Scientist: The starting design is a nanobody against a thioesterase superfamily protein from Burkholderiales.
Target sequence: MHEFSGGWFWRMHRGELPPPPVSLLLKQRIVRIDLERGELDADFEADASFANPAGHVQGGMLAAMLDALTASVVDATLQAGERVASLSLNVSFLKAAQVGPIQGRAHLVRKGRTVAHAGAELVQGDIAVASATAVCMVVPQAGR
Starting nanobody: EVQLVESGGGLVQAGGSLRLSCVASGITIANDPMAWYRQPPGNERDWVATILGDNTAYADSVKGRFTVSRDNAKNTLYLQMNSLEPEDTATYYCWDYVREIWGQGTLVTVSS

A model of the two together, with the target as the first chain:
Amino acid sequence: MHEFSGGWFWRMHRGELPPPPVSLLLKQRIVRIDLERGELDADFEADASFANPAGHVQGGMLAAMLDALTASVVDATLQAGERVASLSLNVSFLKAAQVGPIQGRAHLVRKGRTVAHAGAELVQGDIAVASATAVCMVVPQAGR
Amino acid sequence: EVQLVESGGGLVQAGGSLRLSCVASGITIANDPMAWYRQPPGNERDWVATILGDNTAYADSVKGRFTVSRDNAKNTLYLQMNSLEPEDTATYYCWDYVREIWGQGTLVTVSS
């Protein structure tokens, strides 16, 4: 028997729960999960409406992708009745990102009982465009 | 007065098609994320589909058979249901994420 009935991540991944609407905006698609290594990869697409005045993807939109990545890799490790809450996200903008496809990679740095640390980076055409570190809290799911 | 009103449900044979409508009044839904849910008899509501602008997502059980769309001029959300199966029998509800309101539901019964 496989124990893939964890937190919200797996239920969303199995198509049992809706993705957050922000995932639709970012066109987020999970492409690889390796929990033994604590890794998760996702694709995104930056729409033309994400452009700043210079025509490059606005940094806040890259930060949203990085937040989704770090939260997702933590959420993939959670049990039913748990959810992830981001406490901090530190972003470095490395190169200008273009409108269009963006690849993301996330990894766990450390997972404790109540606090997790994760990192992520965004890549376009083999060039890292942004990276982040995150601290997340494991909290009970909001009940009714 | 703000409300969502579903229509288009009914009895259909397995393999058939139906199109559901959800008409909004008292609000404009054009920029809101919207969803369809369904409640099979005696069960909890299950997510079916979500739409935000031109972006859509579907539950695995309906992928390839159901299509969510909207007509902003008519302030209406649609669910096209093809290749219906008995397991699709449920009351179907529309949901507005921003307003957090449900419609009254429309019953779909799929017979063998």
How does it sit on the target?

Colleague: It has no reliably predicted position. All structures and outcomes here come from computer modelling, without any experimental check. Numbering runs sequentially along each chain rather than by an antibody scheme. Each mutant of the nanobody is built on and compared with the reference, the best design so far.

Scientist: What happens with T to R at position 50 and A to S at 57, both in CDR2, plus Y to F at 97 in CDR3?

Colleague: None of the original residues has a dependable contact. The mutant is expected to be a weaker binder. Its placement is also uncertain, so contacts cannot explain why.

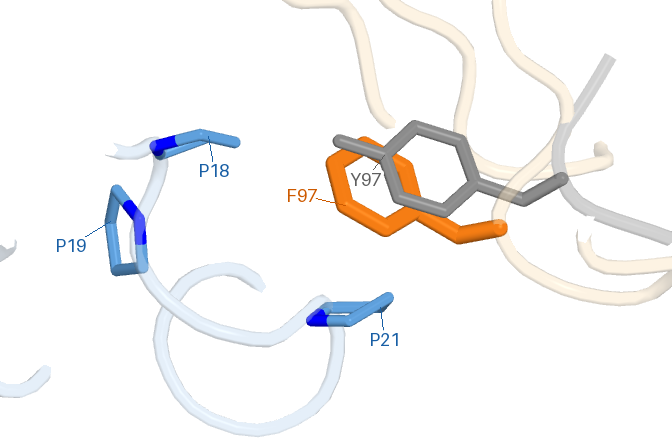
Y to F at position 97 (old side chain gray, new one orange), with target residues P18, P19 and P21 in blue. The close-ups each come from a single predicted structure, whose polar contacts are dashed; the text follows the consensus of the predictions, so the two can differ.

Scientist: How about N to W at position 55 and A to K at 59, both in CDR2, with Y to F at 97?

Colleague: Again, the old residues have no established partners. This set is predicted to impair binding. It adds bulk and a positive charge, but no clear binding mode emerges.

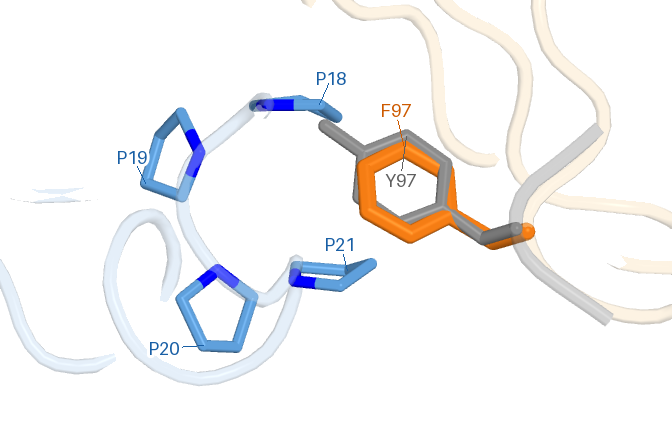
Y to F at position 97 near target P18, P19, P20 and P21, with the old binder superimposed on the new pose.

Scientist: And T to A at position 50, N to L at 55 and A to F at 57?

Colleague: These replace CDR2 residues with no known contacts, and they are predicted to weaken binding. The loop becomes more hydrophobic without finding a definite site.

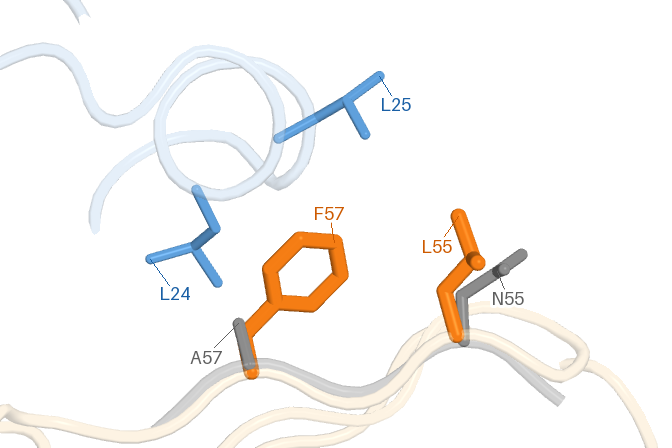
A to F at position 57 and N to L at 55 near target L24 and L25, with the old binder overlaid on the new pose.

Scientist: What does N to I at position 55 do alone?

Colleague: N55 has no reliable partner to lose, yet a weaker binder is expected. The branched, nonpolar side chain leaves the placement unresolved.

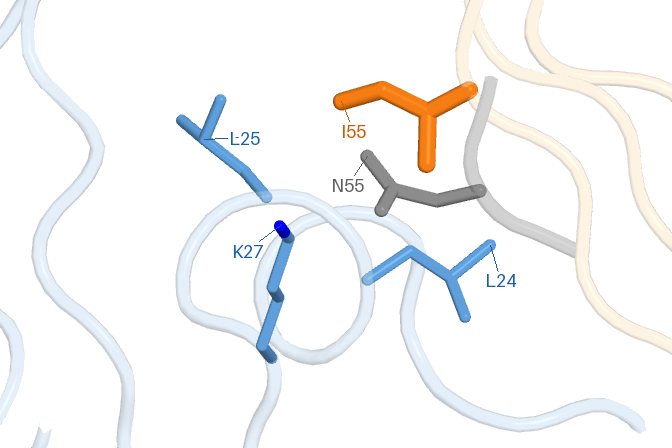
N to I at position 55, with target L24, L25 and K27.

Scientist: And Y to F at position 97 alone?

Colleague: Y97 has no assignable contact either. The mutation is predicted to impair binding. Only a hydroxyl is removed, so that group may be useful, but the uncertain structure cannot show how.

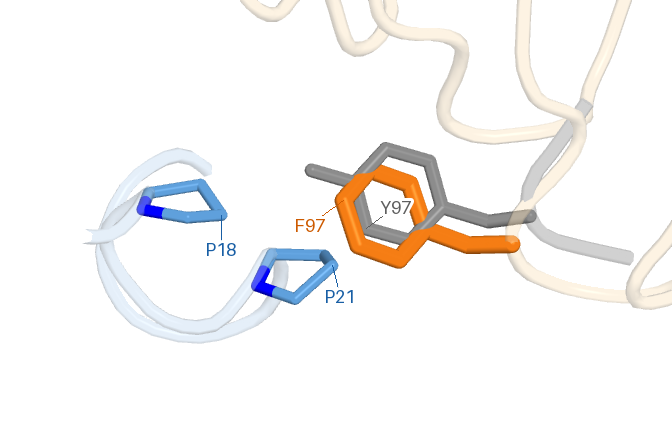
Y to F at position 97, with target P18 and P21.

Scientist: What about A to V at position 59?

Colleague: What A59 touches is unknown. The mutant is expected to be a weaker binder, and with no trustworthy pose, the reason stays open.

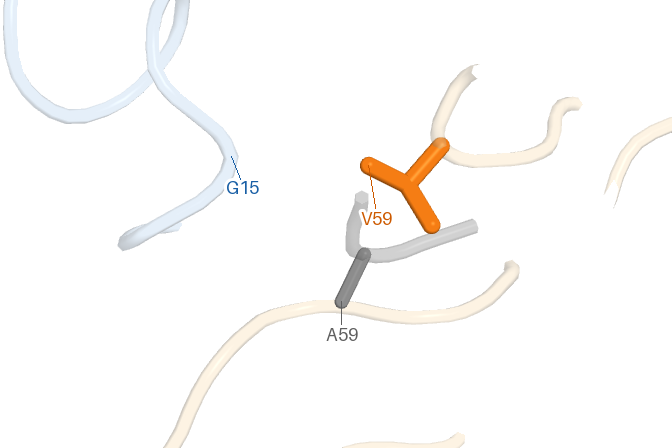
A to V at position 59, with target G15.

Scientist: Suppose CDR2 takes I to T at position 51 and N to E at 55.

Colleague: Neither old residue has a defined contact. The pair is predicted to strengthen binding, and this mutant becomes the reference. It now has a definite pose, in which E55 rests against the target's L24 and K27 and forms a salt bridge with K27. T51 just grazes L24. The charge pairing plausibly anchors the loop, although the two mutations cannot be credited separately.

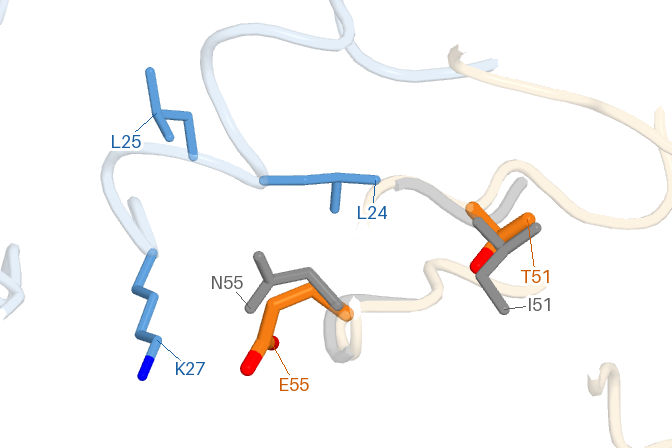
N to E at position 55 and I to T at 51, with target L24, L25 and K27.

Scientist: What follows from T to S at position 51, L to F at 52 and A to N at 59?

Colleague: In the reference, L52 lies against the target's helical L24 and L25, while T51 brushes L24 and A59 brushes target G15. The mutant is expected to be a much weaker binder. The defined pose disappears. A rigid aromatic ring may fit those leucines poorly, though the other mutations could contribute.

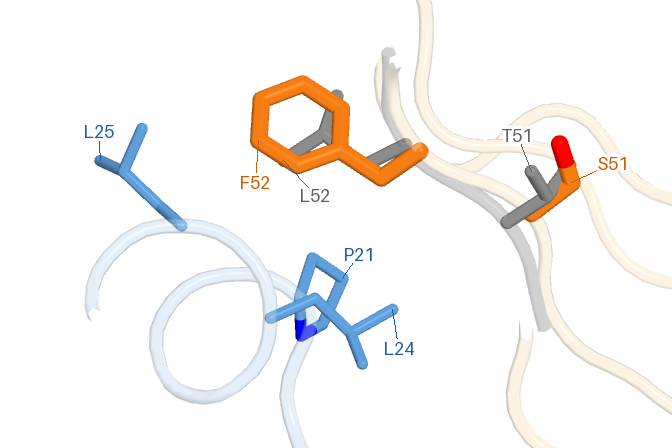
L to F at position 52 and T to S at 51, with target P21, L24 and L25.

Scientist: How about A to S at position 30 in CDR1, A to S at 59 and E to R at 100 in CDR3?

Colleague: A30 and E100 make no lasting contact with the target, and A59 only skims its G15. Together these mutations are predicted to improve binding, so all three carry forward. S30 and R100 still lack steady contacts, and S59 still skims G15, but the nanobody's D60 gains a backbone-to-backbone hydrogen bond with G15. A small shift near that target loop might help, though no single mutation can take the credit.

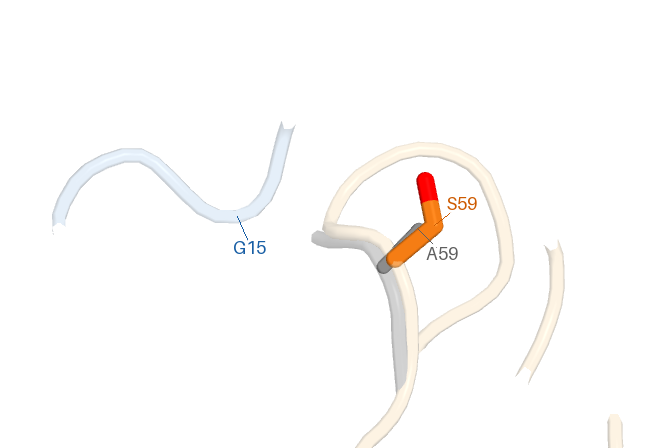
A to S at position 59, with target G15.

Scientist: What if we take T to I at position 51 and E to L at 55?

Colleague: T51 lightly touches target L24, while E55 contacts L24 and pairs with K27. The change is predicted to weaken binding sharply, and the nanobody can no longer be placed reliably. Leucine cannot form the salt bridge, a likely cause, but the return to isoleucine at 51 may matter too.

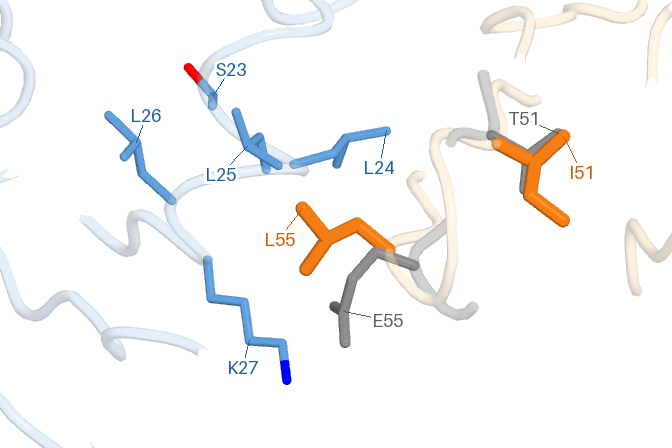
E to L at position 55 and T to I at 51 near target S23, L24, L25, L26 and K27, with the mutant overlaid on the earlier design's pose.

Scientist: And T to M at position 50, E to D at 55 and Y to F at 97?

Colleague: T50 grazes target P18 and L24, E55 meets L24 and K27, and Y97 rests on P21. A far weaker binder is expected. M50 now reaches P19, P21 and L24, F97 touches P18 and P21, and the nanobody's Y37 gains P18. D55 keeps both the L24 contact and the salt bridge. However, the nanobody's W47 loses its packing on G15, and its L52 comes away from L24 and L25. The longer methionine or shorter aspartate may shift the fit. Evidently, new contacts and a preserved salt bridge need not make up for lost packing.

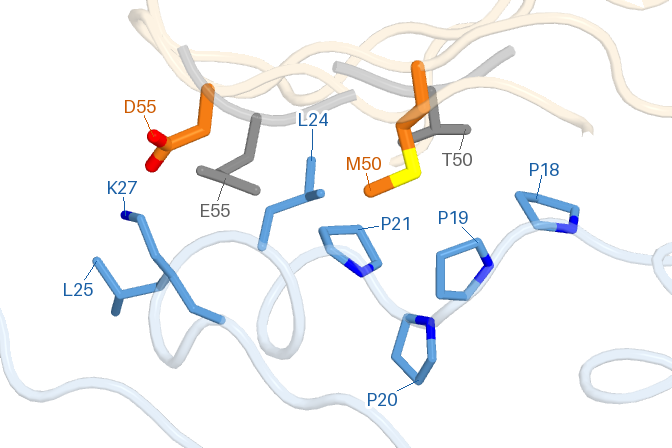
T to M at position 50 and E to D at 55, with target P18, P19, P20, P21, L24, L25 and K27.

Scientist: What about T to V at position 51 with L to R at 52?

Colleague: T51 has its glancing contact with target L24, and L52 covers L24 and L25. The pair is predicted to impair binding severely, leaving no dependable pose. A charged arginine probably suits that hydrophobic patch badly, although losing the hydroxyl at 51 could also count.

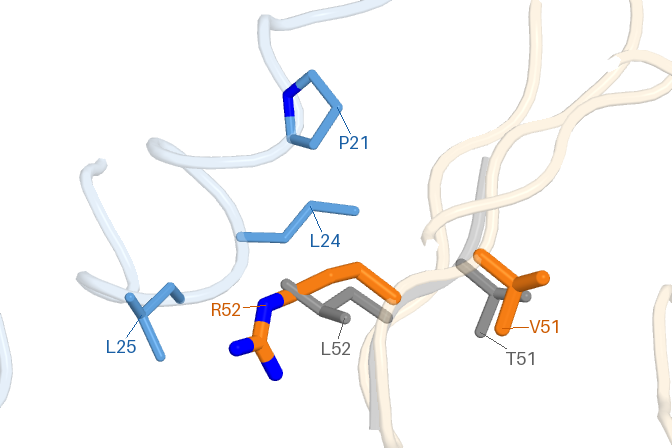
L to R at position 52 and T to V at 51, with target P21, L24 and L25.

Scientist: What does T to V at position 50 do?

Colleague: T50 sits at the edge of contact with target P18 and L24. This mutant is expected to be a stronger binder and becomes the reference. V50 settles against P18. The nanobody's W47 gains a hydrogen bond to the backbone of G15, while D60 loses its own. Valine keeps threonine's shape but trades the hydroxyl for a methyl, which likely suits the nonpolar proline ring.

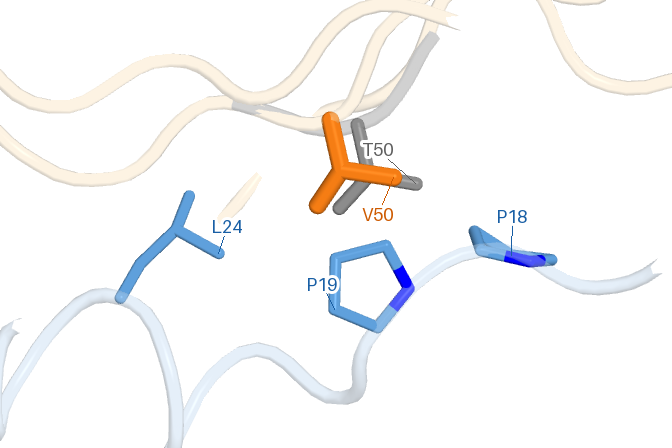
T to V at position 50, with target P18, P19 and L24.

Scientist: And A to M at position 57?

Colleague: A57 lies against target P19. The mutation is predicted to weaken binding. M57 keeps P19 and also reaches L24, so the contacts alone don't explain the result. Holding a long, flexible side chain in place may cost more than it returns.

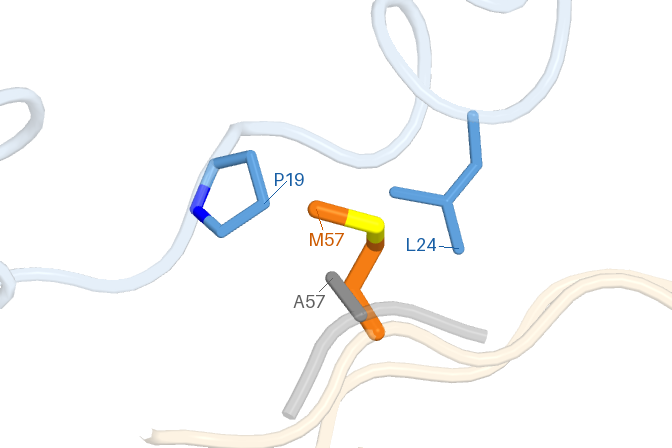
A to M at position 57, with target P19 and L24.

Scientist: What about V to W at position 50?

Colleague: V50 rests on target P18. With tryptophan, the nanobody is expected to be a much weaker binder, and its placement becomes uncertain. The large ring probably cannot fit in the space beside the prolines.

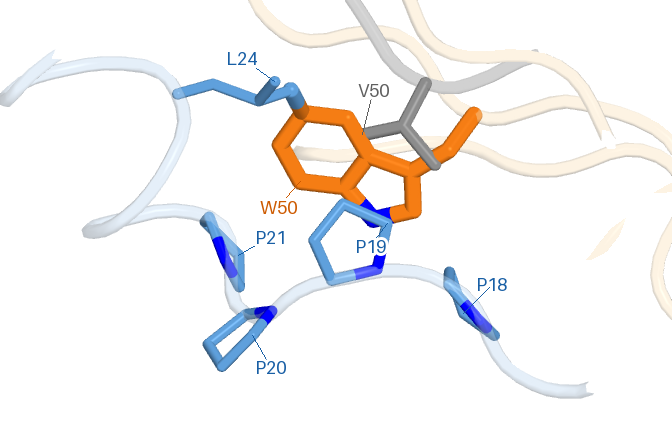
V to W at position 50, with target P18, P19, P20, P21 and L24.

Scientist: Which design comes out best overall?

Colleague: The reference with V50, which also carries S30, T51, E55, S59 and R100. It is expected to be a far stronger binder than the start, and its interface is modelled with confidence.
Final sequence: EVQLVESGGGLVQAGGSLRLSCVASGITISNDPMAWYRQPPGNERDWVAVTLGDETAYSDSVKGRFTVSRDNAKNTLYLQMNSLEPEDTATYYCWDYVRRIWGQGTLVTVSS

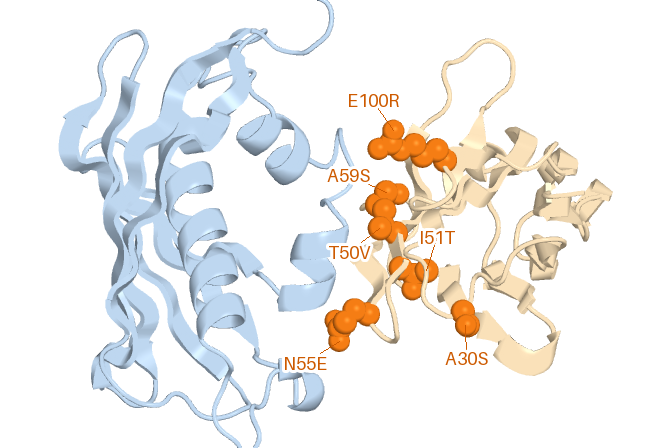
The whole final complex, with the target pale blue, the binder pale orange and the side chains that differ from the start as orange spheres.

Scientist: So what does this target want from a binder?

Colleague: The predictions favor close, mostly nonpolar packing on its proline-rich loop and the adjoining helix. The nanobody's framework W47 covers target L17, P18 and P19 and hydrogen bonds to the G15 backbone. Compact V50 and small A57 meet P18 and P19 respectively, while P33 and Y97 rest on P21. Aliphatic L52 covers L24 and L25, and acidic E55, introduced together with T51, pairs with K27.

The predictions disfavor tryptophan at 50, methionine at 57 and, in the starting design, phenylalanine at 97, isoleucine at 55 and valine at 59. They also argue against aromatic or charged residues at 52 and against giving up T51 or E55, though that evidence comes only from combined mutations.